# A minibinder against mevalonate kinase

The target is mevalonate kinase from the Bacteroidota/Chlorobiota group.

Target sequence: MITEKGPVFNSKILLFGEYSLMKGSMALCIPYAKFTGQLLIDNSSEGRSKHPSVVYLSEYLDFLEKNNFDQIINTQEFRLDIERGLYFNLNIPISYGLGSSGAIVAAIYNSYFLQESSNTLSELKTIFSRMESYYHGKSSGLDPLVSYLNKAVLLAENNKLKTIELSKESNKNDISIFLIDTKTIGETQPLVNWFLEKYKMESYSSAIQNQLVPINNNCINNLLSGNDDELFSNIKSLSEFTFDYFNQMIPKSVEKIWKSGLETGNYYLKLCGSGGGGMMLGFTNDIENTLHKLRNYEIHFLER

Starting binder: QSVEQRVRYLNFLFFALGDYPSVAAETEEVRREFEALVAANPPEEEMIRRLKEIKREIWALFDLGEERQVGKEEF

A model of the two together, with the target as the first chain:
């Protein structure tokens, strides 16, 4: 028999802020309900059901205990539930930039956090950053924060973090946002290392600060204000900058369609996280033509 | 929230401040205040009030640590 150990948690999409966030830009991260995860208990398994996450959760529990989390997390209940067949049921593609580790962290926090829920946004971010560090060292905590709150999270220009409600205005949707599945996996750390090495060069760091950061911040501001004409123009600039300055992050499988979008103006592609594989983001004001040009690709449109 | 729960939370936060060596001196000052409070073990009402004050001081140290380490954050 399978029972629930908490609610469903959504994946996330980093709409804007890839790489520029590391250098002082704004960032906007949203929940994405198409892909989800949930803690479940399968007590019909007598240790012969080998959910991949059972071993994974045991190792994660060891991490929590080693890092003083037993002060705020019910690690005894967590251990008992693992013994009873606790697993994380997910359809979030791993290593696709969609925040599978963030959803796991949100779920574990929700089910096992011992304190009363009076945490501020800043407190949650700090706790989540440390919980997620098991998966990839120091993290910002944005992914689990978005998954836990199920709200868009904005990192503003003054480094202030806030939740936002995206507009429900029906007249603002001239631009459609989509994901392309590249069917490949990228490795984040080598690409981040490449970026950090390039950043040591003055010409590259100047381009990041004087072009990428302002373009990124303009895109966020245009999106939040509903200025679709300026948004589409700034998305073009962002897509051009990415093609020119982040060539290592663009998988070969999408290089031609990236360039085609820039040439025709029918759609513009951008990174969805660190790049190199997984999902890429796209923006279009002509869905039909875009679907025709991208017919050989698996595409998922977002609802705004 | 019980006194015990509050003390556990602060113990965790002091451990987490280890990620911010740039505020280690300030952290030690607040840790001594915390340890003295726990040792004094005042009545529950005063204990809770003082623990809330120390929590606020700790979160100010997280803010200060972030400020001193600008540009090292990853998403």

All structures and effects on binding described here are computed predictions, not measurements.

## The helical face and the chain ends

With arginine in place of its Trp59, the binder is predicted to hold the target more loosely than the starting design does. The tryptophan, in helix 3, hydrogen-bonds to the target's Glu123 and lies against it and Thr126. Arginine could pair with the glutamate, but this design finds no reliable placement, perhaps for want of the broad ring.

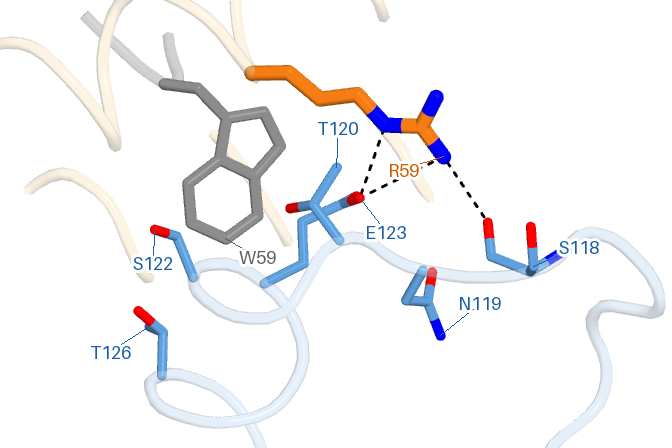
Arginine replacing Trp59 near the target's Glu123 and Thr126, with the old side chain gray, the new one orange and target residues blue. In every panel, a dashed line is a polar contact in that particular model; the text counts only contacts that most of the models share.

If alanine goes in place of Val70, in the binder's C-terminal tail, binding is predicted to improve, and this becomes the running best. Neither residue touches the target consistently, so the contacts do not explain the gain.

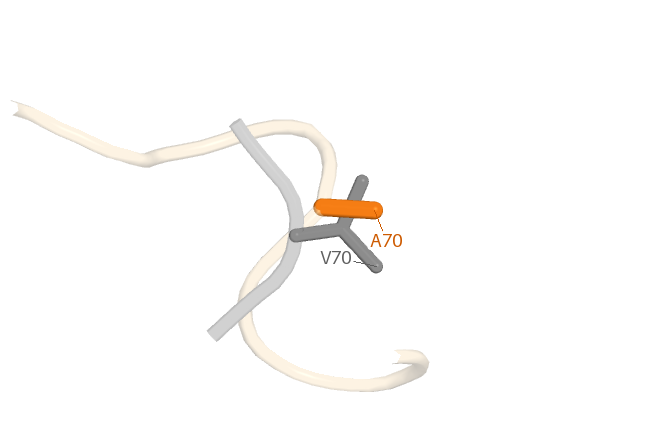
Alanine replacing Val70, with no target residue near enough to draw.

Introducing lysine in place of the binder's Ala16 sharply lowers predicted affinity. The alanine, in helix 1, sits against the target's Arg130. With lysine the binding mode is uncertain, plausibly because a long, positive side chain crowds and repels the arginine.

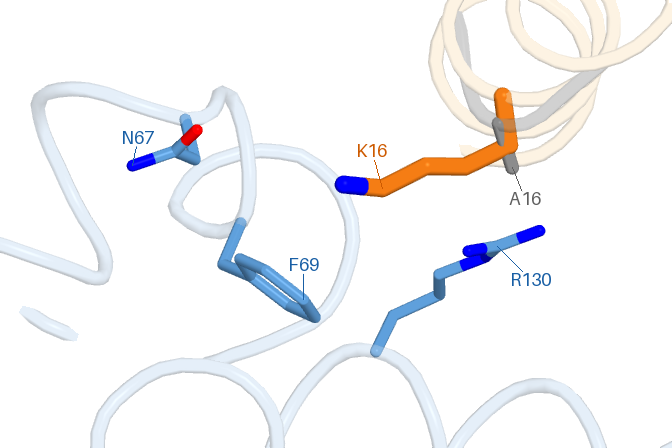
Lysine replacing Ala16 beside the target's Phe69 and Arg130.

A binder with leucine in place of both Phe12 and Ala16, alanine in place of Glu74 and methionine in place of Phe75 shows reduced predicted binding. Leu12 still meets the target's Phe69 and Ile72, and Leu16 its Arg130. However, the tail loses its hold on the target's Leu196 and its faint touch on Lys23, and the N-terminal hydrogen bonds to the target's Gln115 disappear. No single substitution can be blamed.

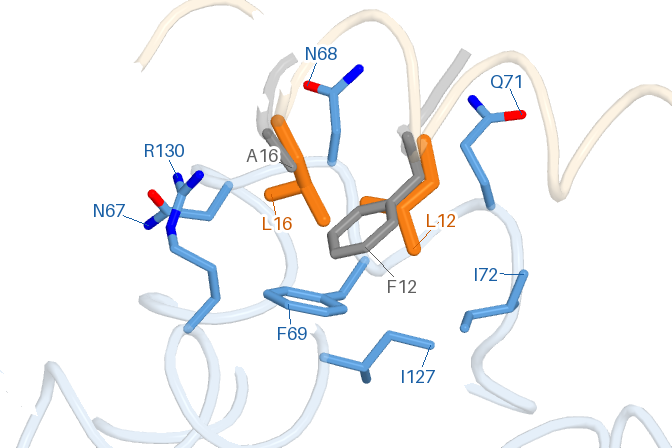
Leucines replacing Phe12 and Ala16 near the target's Phe69, Ile72 and Arg130.

Methionine in place of the binder's Gln1 is computed to give looser binding than the running best. The glutamine hydrogen-bonds to the target's Gln115, whereas methionine only rests against it, and the binder's Asn11 also leaves the target's Gln71. An exposed amide presumably prefers a polar partner.

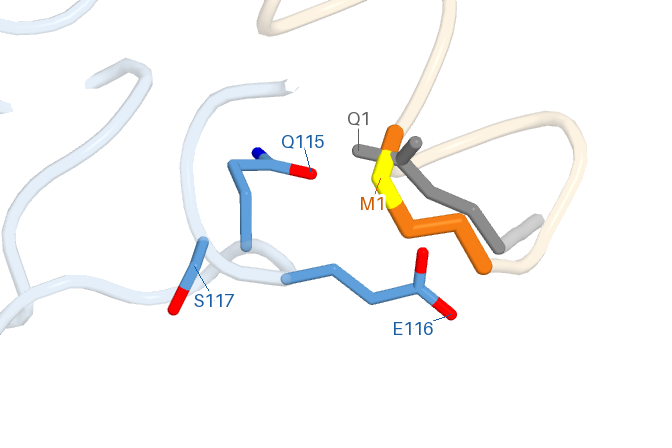
Methionine replacing Gln1 beside the target's Gln115 and Glu116.

If glutamine goes in place of the binder's Phe62, binding is expected to be far worse. This helix 3 ring lies on the target's Thr126, and without it no convincing complex emerges. A flexible amide is likely a poor stand-in for a large nonpolar surface.

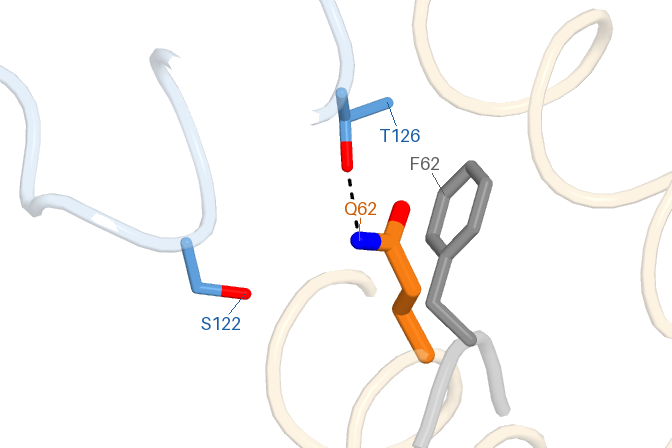
Glutamine replacing Phe62 near the target's Ser122 and Thr126.

Introducing methionine in place of the binder's Gln1 together with arginine in place of Trp59 greatly reduces predicted affinity. The original residues hydrogen-bond to the target's Gln115 and Glu123, respectively, and this design has no dependable placement. Each substitution has already fared poorly alone, so their costs may add.

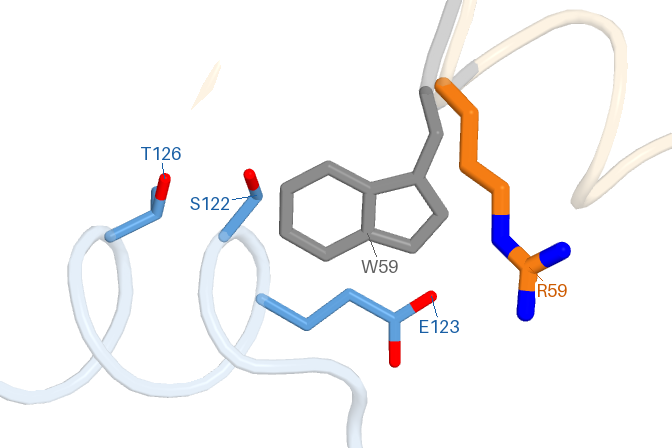
Arginine replacing Trp59 near the target's Glu123 and Thr126, with the variant laid onto the earlier design's pose.

The design with serine in place of the binder's Glu74 shows essentially unchanged predicted binding and is not kept. The glutamate only grazes the target's Lys23 and serine makes no lasting contact, so little seems to be at stake.

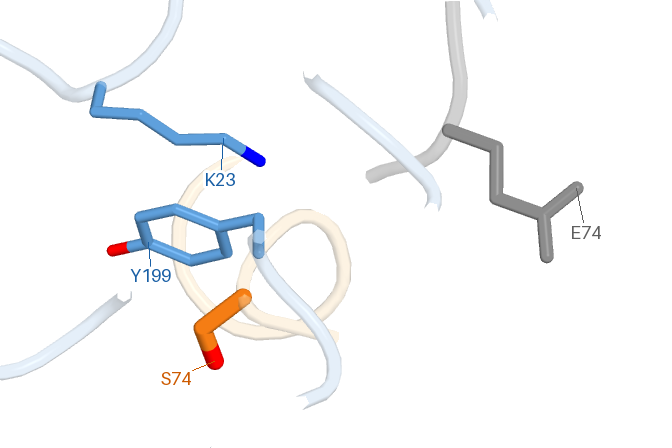
Serine replacing Glu74 near the target's Lys23 and Tyr199, with the old binder laid onto the new pose.

## Helices 1 and 3

With phenylalanine in place of the binder's Tyr9, modelled binding is looser than in the running best. The ring stays against the target's Ile72 and Gln115 and adds Ile127, but the hydrogen bond to its Asn119 is gone. Although helix 3 gains contacts, they apparently cannot make up for the hydroxyl.

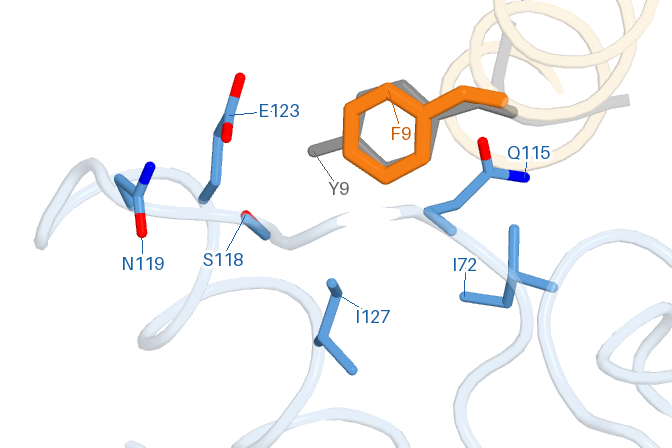
Phenylalanine replacing Tyr9 among the target's Ile72, Gln115, Asn119 and Ile127.

If the binder takes proline in place of Phe15 and glutamine in place of Glu66, it is predicted to bind better, and both substitutions carry forward. The contacts do not account for this. Phe15 lies on the target's Asn67, Asn68 and Arg130, while proline just brushes Asn68. Position 66 trades a hydrogen bond to the target's Asn159 for a light touch on Thr126, and the binder's Trp59 loses its hydrogen bond to the target's Glu123. Proline may reshape helix 1, but neither substitution is tested alone.

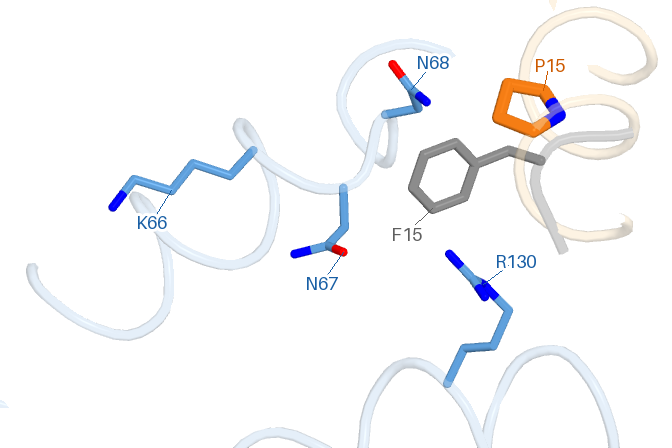
Proline replacing Phe15 near the target's Asn67, Asn68 and Arg130.

Introducing arginine in place of Trp59 into this binder raises predicted affinity, giving a new running best. Where tryptophan now only leans on the target's Glu123 and Thr126, arginine forms a salt bridge with Glu123, hydrogen-bonds to the Ser118 backbone and lies along Thr120. The binder shifts: its Tyr9 gains a hydrogen bond to the target's Glu123 and its Pro15 backbone gains one to Arg130, while its Arg8 and Asn11 lose contacts with the target's Gln71. The contrast with the earlier arginine designs suggests that the substitutions at 15 and 66 let the charge pair form, or make the tryptophan cheaper to lose.

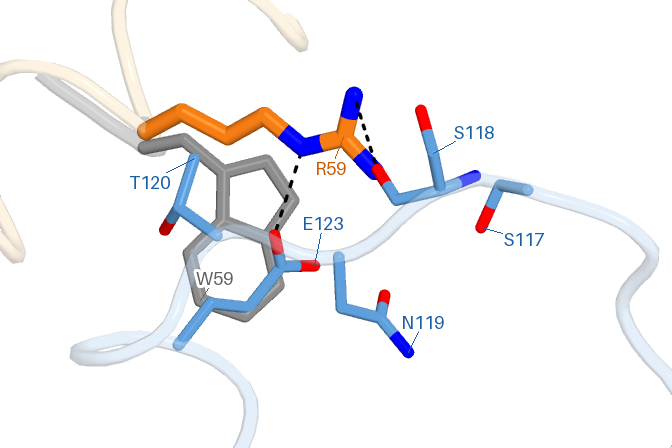
Arginine replacing Trp59 near the target's Ser118, Thr120 and Glu123, with the old binder laid onto the new pose.

The design with valine in place of the binder's Phe12 shows much weaker predicted binding. Phenylalanine covers the target's hydrophobic Phe69 and Ile72, and with valine the binder has no well-defined position. Leucine could still reach this patch, but valine is probably too short, and its branching is less suited to a helix.

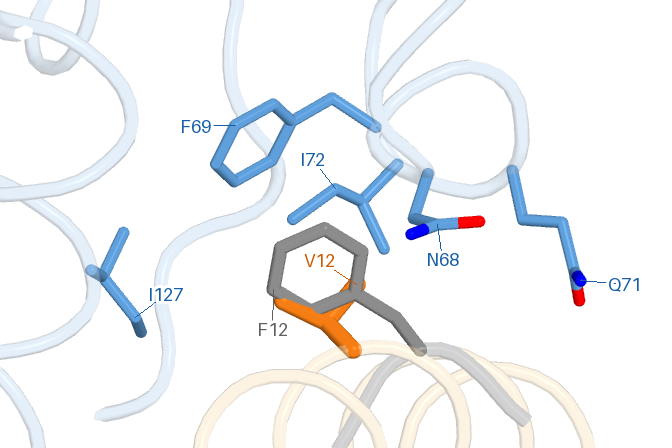
Valine replacing Phe12 beside the target's Phe69 and Ile72.

## The tail and its neighbours

Leucine in place of the binder's Phe75 is predicted to give tighter binding than the running best, and it is kept. Phenylalanine touches only the target's Val192, whereas leucine settles among Glu18, Tyr19, Met22, Val192 and Ser274. The binder's Glu73 also reaches the target's Leu155, and its Glu74 reaches Ser139 and Ser140, so the gain may come from seating the whole tail.

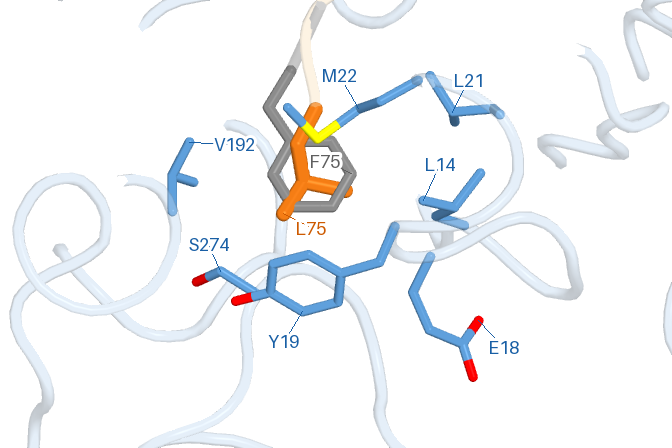
Leucine replacing Phe75 among the target's Glu18, Tyr19, Met22, Val192 and Ser274.

If asparagine goes in place of the binder's Glu73, binding is predicted to be about the same, and the running best stands. A salt bridge to the target's Lys125 and contact with Leu155 give way to hydrogen bonds with its Leu21 backbone and Asn159. The binder's Tyr20 picks up Lys125, and the exchange appears roughly even.

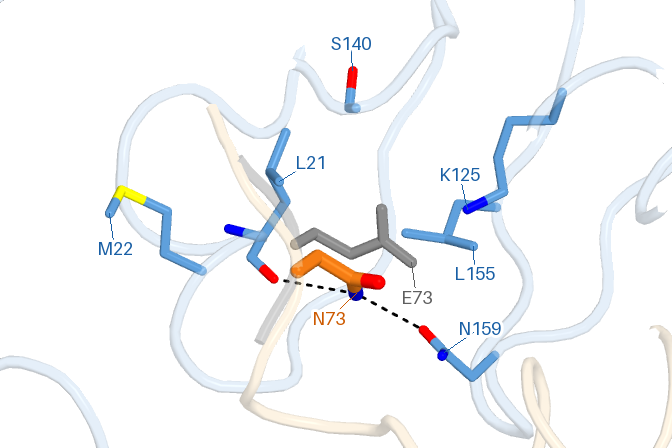
Asparagine replacing Glu73 near the target's Leu21, Lys125 and Asn159.

Introducing tyrosine in place of the binder's Phe34, asparagine in place of both Lys72 and Glu73, and phenylalanine in place of Leu75 increases predicted affinity, and all are kept. Position 34, in helix 2, makes no steady contact either way. Where Lys72 skims the target's Met22, Asn72 forms a backbone-to-backbone hydrogen bond, and Asn73 repeats the bonds just described. Phe75 retains leucine's partners, adds the target's Leu14, Leu21, Thr188 and Gly273, and hydrogen-bonds through its backbone to Ser140. The larger ring may suit this pocket once the tail is anchored, though the credit cannot be divided.

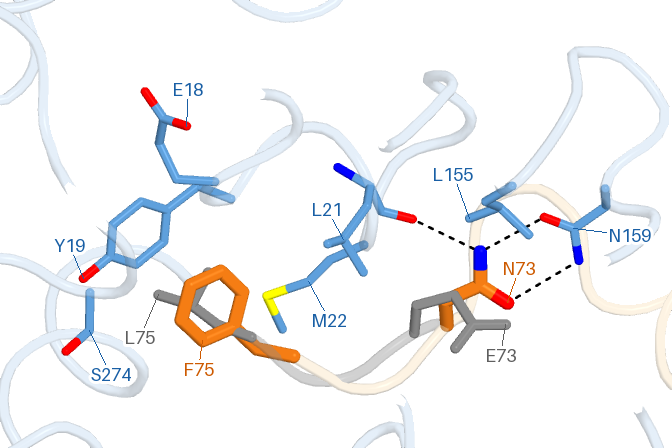
Phenylalanine replacing Leu75 and asparagine replacing Glu73 near the target's Tyr19, Leu21, Met22 and Asn159.

The design with histidine in place of the binder's Phe62 and glutamate in place of Asn73 shows greatly reduced predicted binding. Histidine stays on the target's Glu123 and Thr126 but loses Ser122. Glutamate recovers the salt bridge to the target's Lys125 and gives up the Leu21 backbone bond, while the binder's Tyr20 lets go of Lys125 and Thr126. The polar histidine is the likelier cause, since glutamine also fares badly there and the exchange at 73 was neutral earlier, but this design cannot separate them.

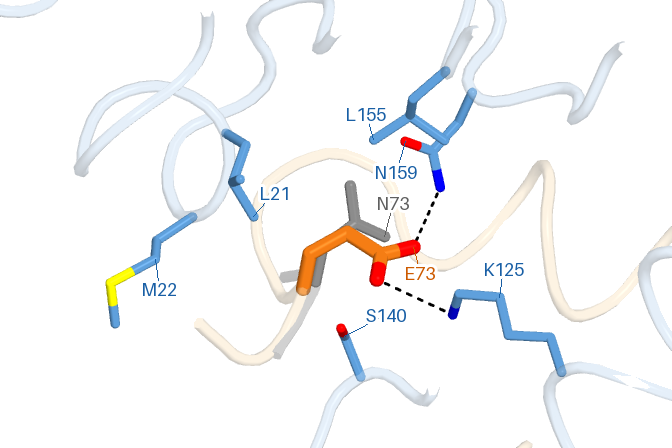
Glutamate replacing Asn73 near the target's Leu21, Lys125, Leu155 and Asn159.

## What the target asks of a binder

The best design overall carries Pro15, Tyr34, Arg59, Gln66, Ala70, Asn72 and Asn73, with Phe75 restored. It is predicted to bind far better than the start, through a confidently modelled interface.

Final binder: QSVEQRVRYLNFLFPALGDYPSVAAETEEVRREYEALVAANPPEEEMIRRLKEIKREIRALFDLGQERQAGNNEF

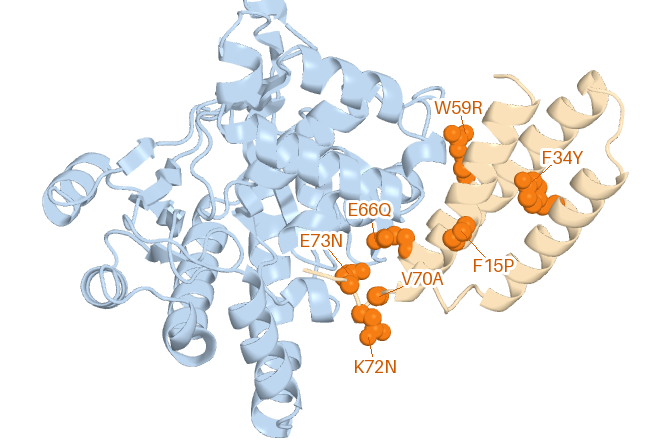
The final complex, with the target pale blue, the binder pale orange and side chains that differ from the start as orange spheres.

On helix 1, the predictions favor a large hydrophobic residue at 12 over the target's Phe69 and Ile72, and tyrosine at 9 for hydrogen bonds to its Asn119 and Glu123. Alanine at 16 fits against the target's Arg130, which pairs with the binder's Asp19. On helix 3, they favor phenylalanine at 62 over the target's Thr126, and arginine at 59 facing its Glu123, though only in designs already carrying Pro15 and Gln66.

In the tail, they favor hydrogen bonds from 72 and 73 to the backbone of the target's Met22 and Leu21, with leucine or phenylalanine at 75, depending on its neighbours, filling the pocket by the target's Tyr19, Met22 and Val192. They argue against methionine at 1, losing the hydroxyl at 9, a short side chain at 12, lysine at 16 and polar residues at 62.